Researcher: The target is tRNA-specific adenosine deaminase.

Target sequence: MNGSERQRWMQILLERAREVGQSGEIPISAVILDADGRCIGHGRNRREHHNDPLGHAELVALRQASVLQGDWRFNSCTLLVTLEPCPMCAGALIQARMGTVIFAAHDPKRGALGGTINLAAHQSAHHRMTVIGGVLEREARLLLEDWFRRRRRGSR

Starting minibinder: DADEFFKKLEKRFLKRLPNAEPAQKLFKALKAVVKKLKTKKEYEEFADFIEKLYDKNIFSYDDDEDDLDNEKFLIYIILYNVYKFLKKKIKK

Modeller: All structures and binding outcomes here are computed predictions, not measurements.

Researcher: Would swapping binder isoleucine 77 to methionine strengthen its grip on the target?

Modeller: Yes, predicted binding strengthens, and this design becomes the incumbent, the best so far and the base for further swaps. Both side chains, in helix 4, rest against target Leu68. Elsewhere, binder Arg12 gains a hydrogen bond to that leucine's backbone and binder Arg16 meets target Val67, though binder Asp64 loses its salt bridge to target Arg44. Flexible, unbranched methionine may let the surfaces settle together better.

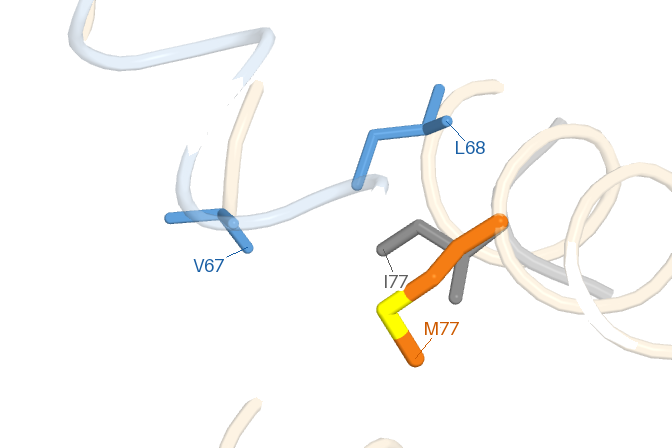
Isoleucine 77 to methionine, with the old side chain gray, the new one orange, and target Val67 and Leu68 blue. In every panel, a dashed line is a polar contact in that particular model; only those that persist from model to model count as bonds in the text.

Researcher: Does tyrosine 76 to leucine lose or gain affinity relative to the incumbent?

Modeller: It gains predicted affinity and is carried forward. The tyrosine, in helix 4, only grazes target Leu68, and the new leucine has no lasting contact with the target. Binder Phe59 trades target Ile12 for Cys39, but the contacts don't clearly explain the gain.

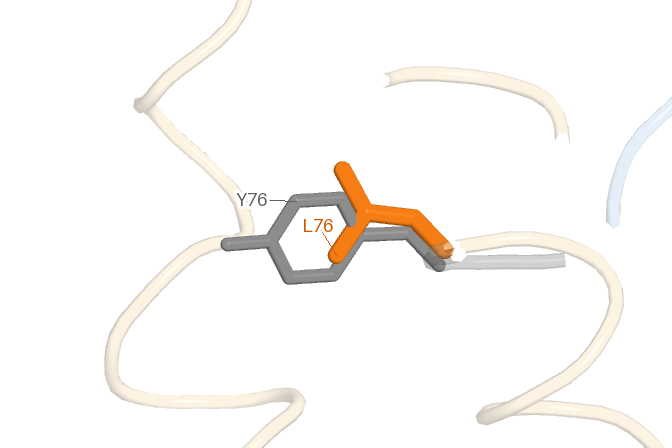
Tyrosine 76 to leucine, with no target residue near enough to draw.

Researcher: Choose one label for phenylalanine 59 to lysine with glutamate 65 to arginine: beneficial, detrimental or neutral.

Modeller: Detrimental, by prediction, so the incumbent stays. Binder Phe59, in helix 3, nestles among target Trp9, Arg16, Val31, Cys39 and His42, and lysine holds none of them. In the binder's loop, Glu65 has a backbone hydrogen bond to target Arg46, while Arg65 merely brushes target His50. A positive charge probably suits the partly greasy site beside target Arg16 poorly, but the swaps' effects aren't separated.

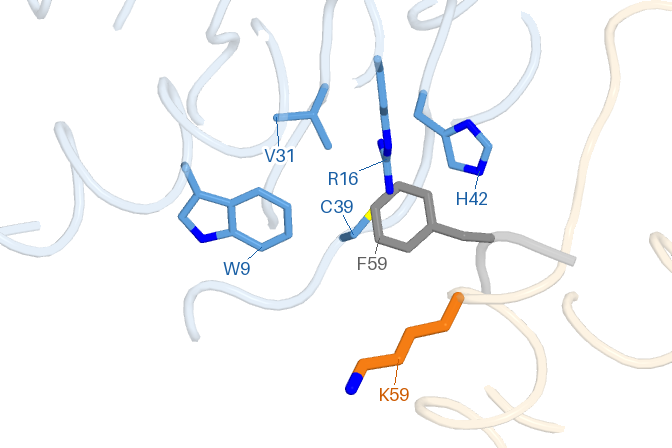
Phenylalanine 59 to lysine, with target Trp9, Arg16, Val31, Cys39 and His42.

Researcher: Would tyrosine 61 to glutamine tighten the grip?

Modeller: No, the modelled grip weakens, and the swap is dropped. From the binder's loop, Tyr61 lies against target His42 and Gln64 and hydrogen bonds to the latter. Glutamine hardly reaches either, and binder Asp63 loses contacts with target His42 and Gly43. The broad ring may help seat the whole loop.

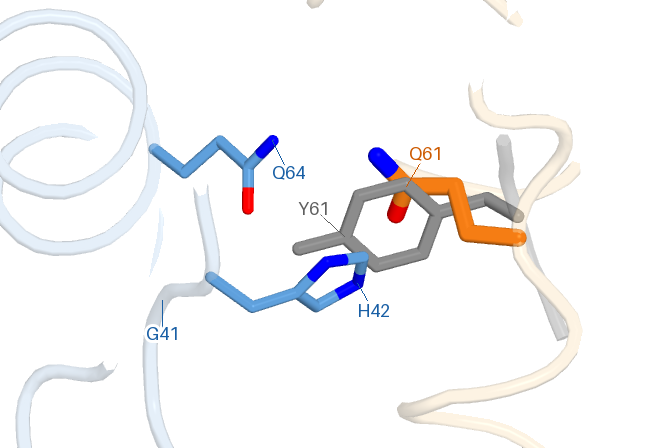
Tyrosine 61 to glutamine, with target Gly41, His42 and Gln64.

Researcher: Does arginine 12 to histidine with phenylalanine 59 to valine lose or gain affinity?

Modeller: It loses a great deal of predicted affinity, so neither swap is kept. Binder Arg12, in helix 1, hydrogen bonds to the backbone of target Val67 and Leu68, whereas the shorter histidine reaches only Val67. Valine gives up the phenylalanine's contacts, and binder Tyr61 loses its hold on target His42 and Gln64. Lost reach at either position could be responsible.

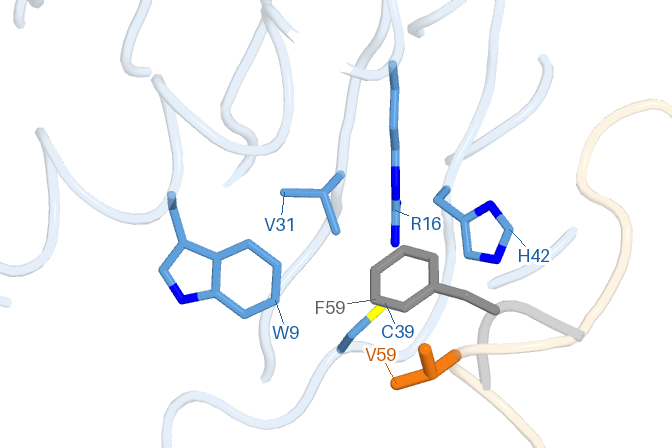
Phenylalanine 59 to valine, with target Trp9, Arg16, Val31, Cys39 and His42.

Researcher: Is tyrosine 80 to methionine with asparagine 81 to alanine beneficial, detrimental or neutral?

Modeller: Strongly detrimental in the prediction, and the incumbent stands. In helix 4, binder Tyr80 hydrogen bonds to target Asp34 and fits against Arg38, Ile40, Leu68 and Gln69, while binder Asn81 bonds to the backbone of target Leu68. Methionine only skims this patch, and alanine makes no stable contact. Losing the ring and both polar groups plausibly explains the drop, though each swap's share is unknown.

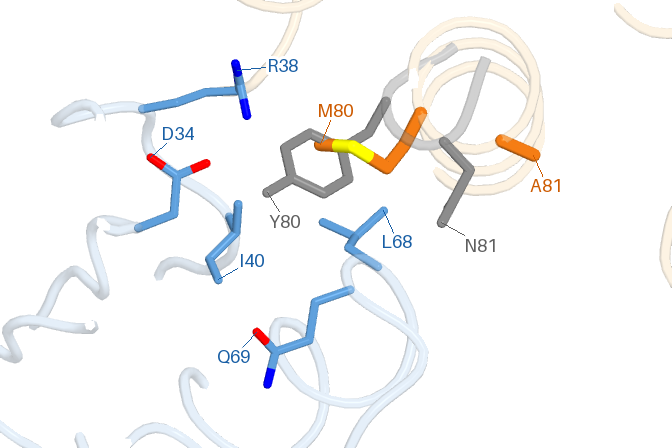
Tyrosine 80 to methionine and asparagine 81 to alanine, with target Asp34, Arg38, Ile40, Leu68 and Gln69.

Researcher: Would swapping the binder's own leucine 68 to glutamate strengthen binding?

Modeller: No, computed binding stays roughly where it was, so leucine remains. This loop residue leans on target Arg63 and Gln64. Glutamate holds neither, despite its charge being opposite to the arginine's. New contacts from binder Asp63 to target Gln64 and binder Asp64 to target His49 may compensate.

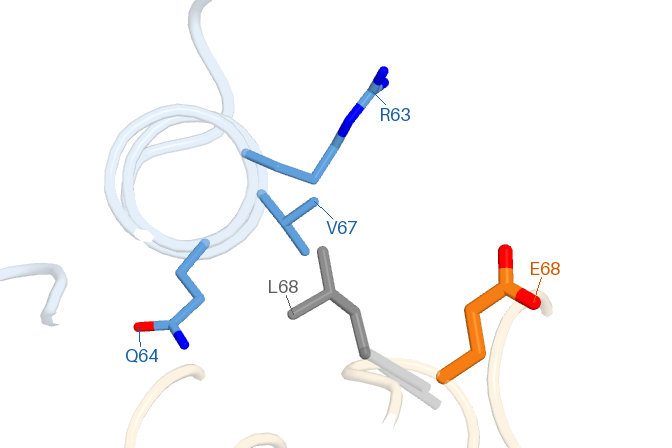
Binder leucine 68 to glutamate, with target Arg63, Gln64 and Val67.

Researcher: Does glutamate 65 to glutamine lose or gain affinity?

Modeller: Neither gain nor loss is predicted, and the incumbent is unchanged. This loop position loses its backbone hydrogen bond to target Arg46, while binder Asp64 shifts a hydrogen bond from target His50 to His49. Both the charge and the bond at position 65 appear dispensable.

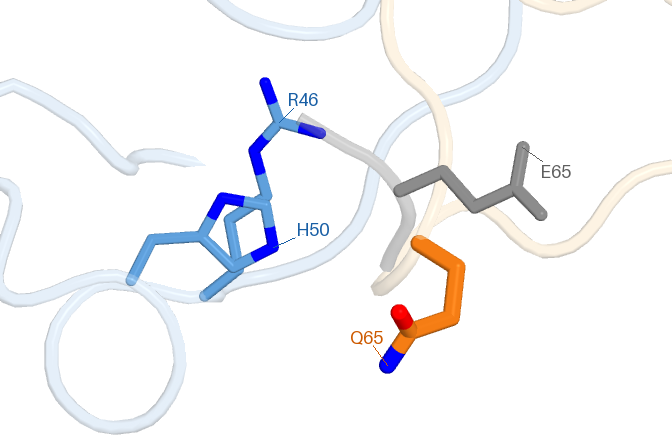
Glutamate 65 to glutamine, with target Arg46 and His50.

Researcher: Which label fits leucine 68 to isoleucine with methionine 77 to isoleucine: beneficial, detrimental or neutral?

Modeller: Detrimental, as modelled, so both are set aside. Binder position 68 keeps target Arg63 and exchanges Gln64 for Val67. Binder Met77 sits against target Val67 and Leu68, which isoleucine scarcely meets. The earlier comparison at 77 suggests that restoring isoleucine hurts, but the loop swap may contribute.

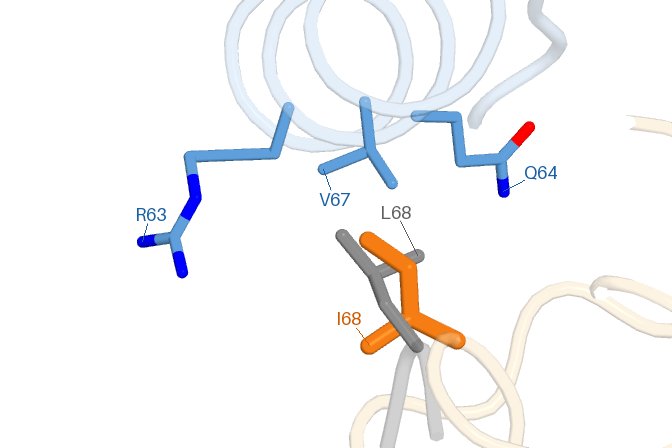
Binder leucine 68 to isoleucine, with target Arg63, Gln64 and Val67.

Researcher: Would methionine 77 to leucine strengthen the grip?

Modeller: No, expected binding is about the same, and methionine stays. Leucine covers target Val67 and Leu68 as methionine does. This hydrophobic patch seems sensitive to shape: isoleucine, which fares worse, branches right next to the backbone, and these two do not.

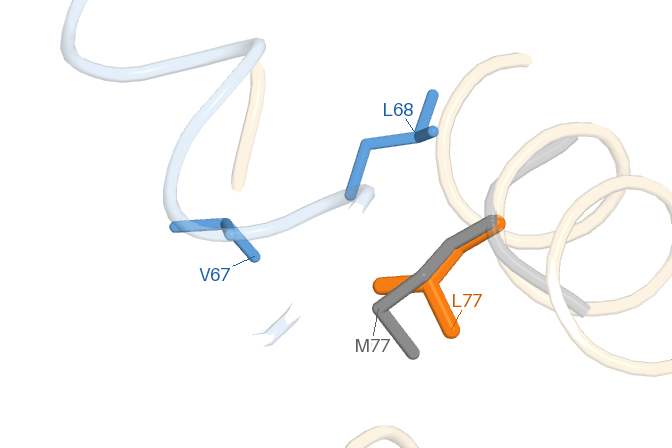
Methionine 77 to leucine, with target Val67 and Leu68.

Researcher: Does phenylalanine 59 to tyrosine lose or gain affinity against the incumbent?

Modeller: It loses predicted affinity and is not adopted. Tyrosine keeps target Trp9 and Cys39 and makes a backbone hydrogen bond to target Arg16, but no longer presses against that arginine, Val31 or His42. Binder Asp63 also loses its salt bridge to the arginine. The added hydroxyl may be hard to accommodate, displacing the ring and the adjoining loop.

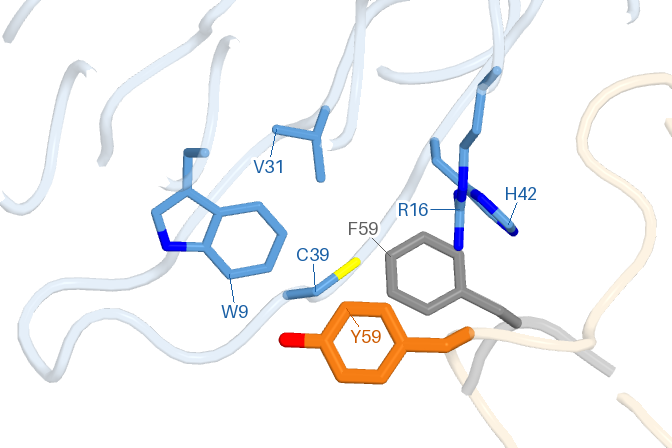
Phenylalanine 59 to tyrosine, with target Trp9, Arg16, Val31, Cys39 and His42.

Researcher: Choose a label for aspartate 55 to asparagine: beneficial, detrimental or neutral.

Modeller: Detrimental to computed binding, so aspartate stays. Binder Asp55, in helix 3, forms a salt bridge with target Arg38, which asparagine only brushes. Binder Glu51, Tyr54 and Tyr80 also lose their close fit around that arginine. Since the swap preserves size, the negative charge is probably what matters.

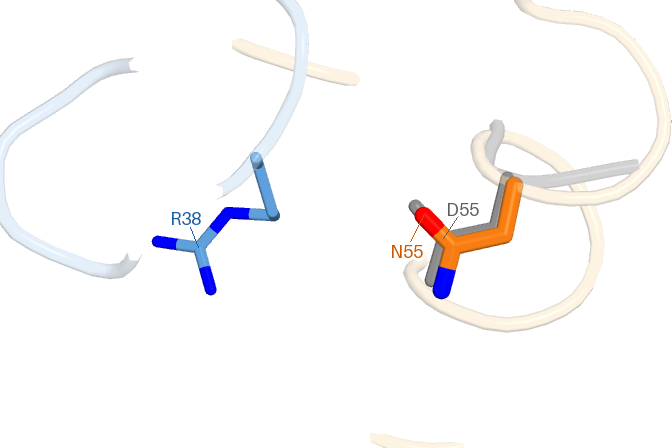
Aspartate 55 to asparagine, with target Arg38.

Researcher: Would isoleucine 58 to methionine with tyrosine 61 to glutamine strengthen binding?

Modeller: No, predicted binding weakens, and the incumbent holds. At binder position 58, in helix 3, methionine keeps target Cys39 and adds Ile40, but the backbone hydrogen bond to target His42 disappears. Binder Gln61 retains only a glancing contact with His42. That swap is unfavorable alone, and methionine evidently fails to rescue it.

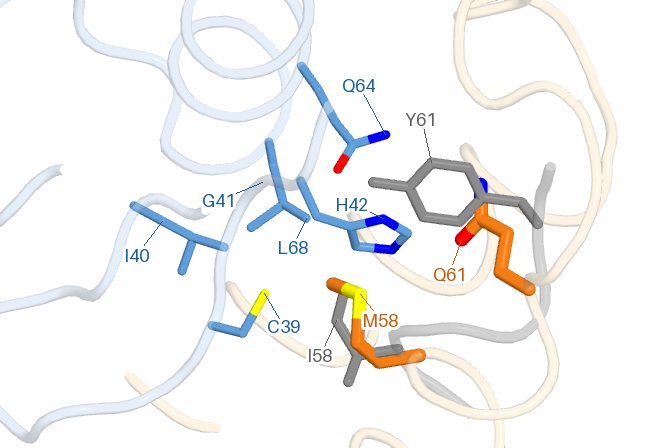
Isoleucine 58 to methionine and tyrosine 61 to glutamine, with target Cys39, Ile40, Gly41, His42, Gln64 and Leu68.

Researcher: Does phenylalanine 59 to leucine with phenylalanine 73 to asparagine lose or gain affinity?

Modeller: It gains predicted affinity and becomes the incumbent. Binder Leu59 keeps only target Trp9 from the ring's packing, and adds a backbone hydrogen bond to target Arg16. In helix 4, binder Phe73 covers target Gln64, Val67 and Leu68, whereas Asn73 hydrogen bonds to Gln64. Binder Tyr61 loses its bond to that glutamine but gains a backbone bond to target His42, and binder Asp63 gains one to the backbone of target Gly43. The new polar contacts may outweigh the lost packing, though neither swap can be credited alone.

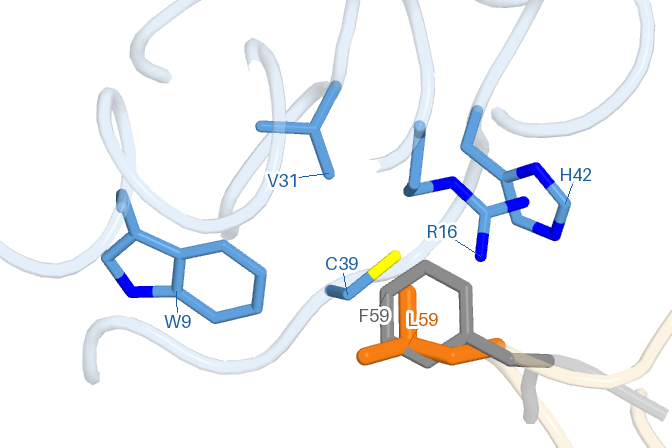
Phenylalanine 59 to leucine, with target Trp9, Arg16, Val31, Cys39 and His42.

Researcher: Is aspartate 63 to serine beneficial, detrimental or neutral?

Modeller: Detrimental, by prediction, so aspartate is retained. From the loop, binder Asp63 forms a salt bridge with target Arg16, lies along His42, Gly43 and Arg44, and hydrogen bonds with His42, Gly43 and Arg46. Serine sustains none of this, probably because it is shorter and uncharged.

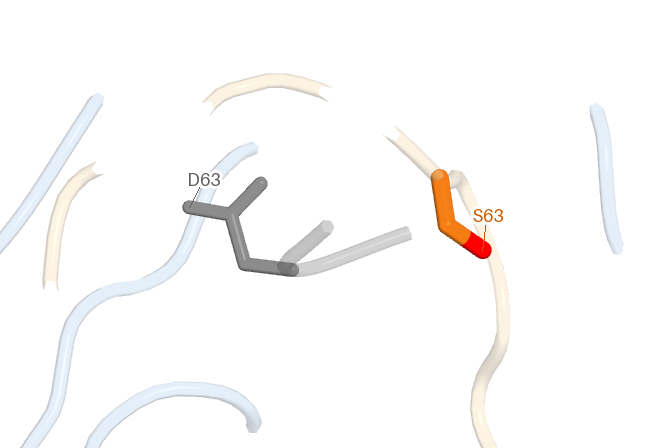
Aspartate 63 to serine, with the old binder laid onto the new pose and no target residue near enough to draw.

Researcher: Which design is best overall?

Modeller: The one combining isoleucine 77 to methionine, tyrosine 76 to leucine, phenylalanine 59 to leucine and phenylalanine 73 to asparagine. It is predicted to bind far better than the start, with a confidently modelled interface.

Final sequence: DADEFFKKLEKRFLKRLPNAEPAQKLFKALKAVVKKLKTKKEYEEFADFIEKLYDKNILSYDDDEDDLDNEKNLILMILYNVYKFLKKKIKK

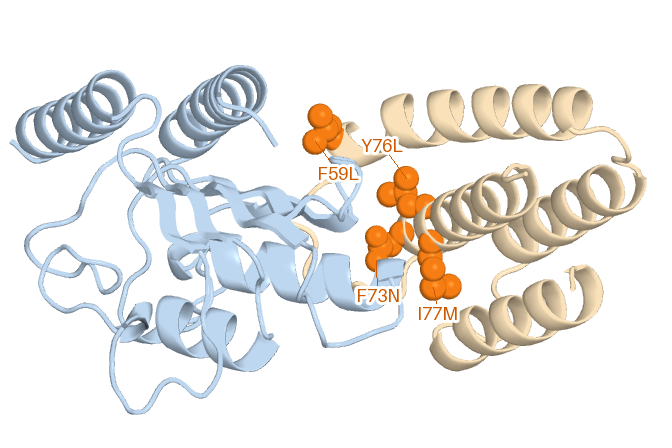
The whole final complex, with the target pale blue, the binder pale orange and side chains that differ from the start as orange spheres.

Researcher: What does this target want from a binder?

Modeller: The predictions favor aspartates at binder positions 55 and 63, facing target Arg38 and Arg16, and tyrosine at 61 beside target His42 and Gln64. Against target Val67 and Leu68, they favor methionine or leucine at binder 77. Binder Tyr80 and Asn81, judged only together, supply packing and hydrogen bonds nearby. Leucine is preferred to tyrosine at binder 76, and Leu59 with Asn73 to the original phenylalanines. Binder positions 65 and 68 look more forgiving.

The predictions argue against removing the charge at binder 55 or 63, and against glutamine at 61, isoleucine at 77 or tyrosine at 59. Lysine and valine at 59 also look best avoided, though each appears only alongside another swap.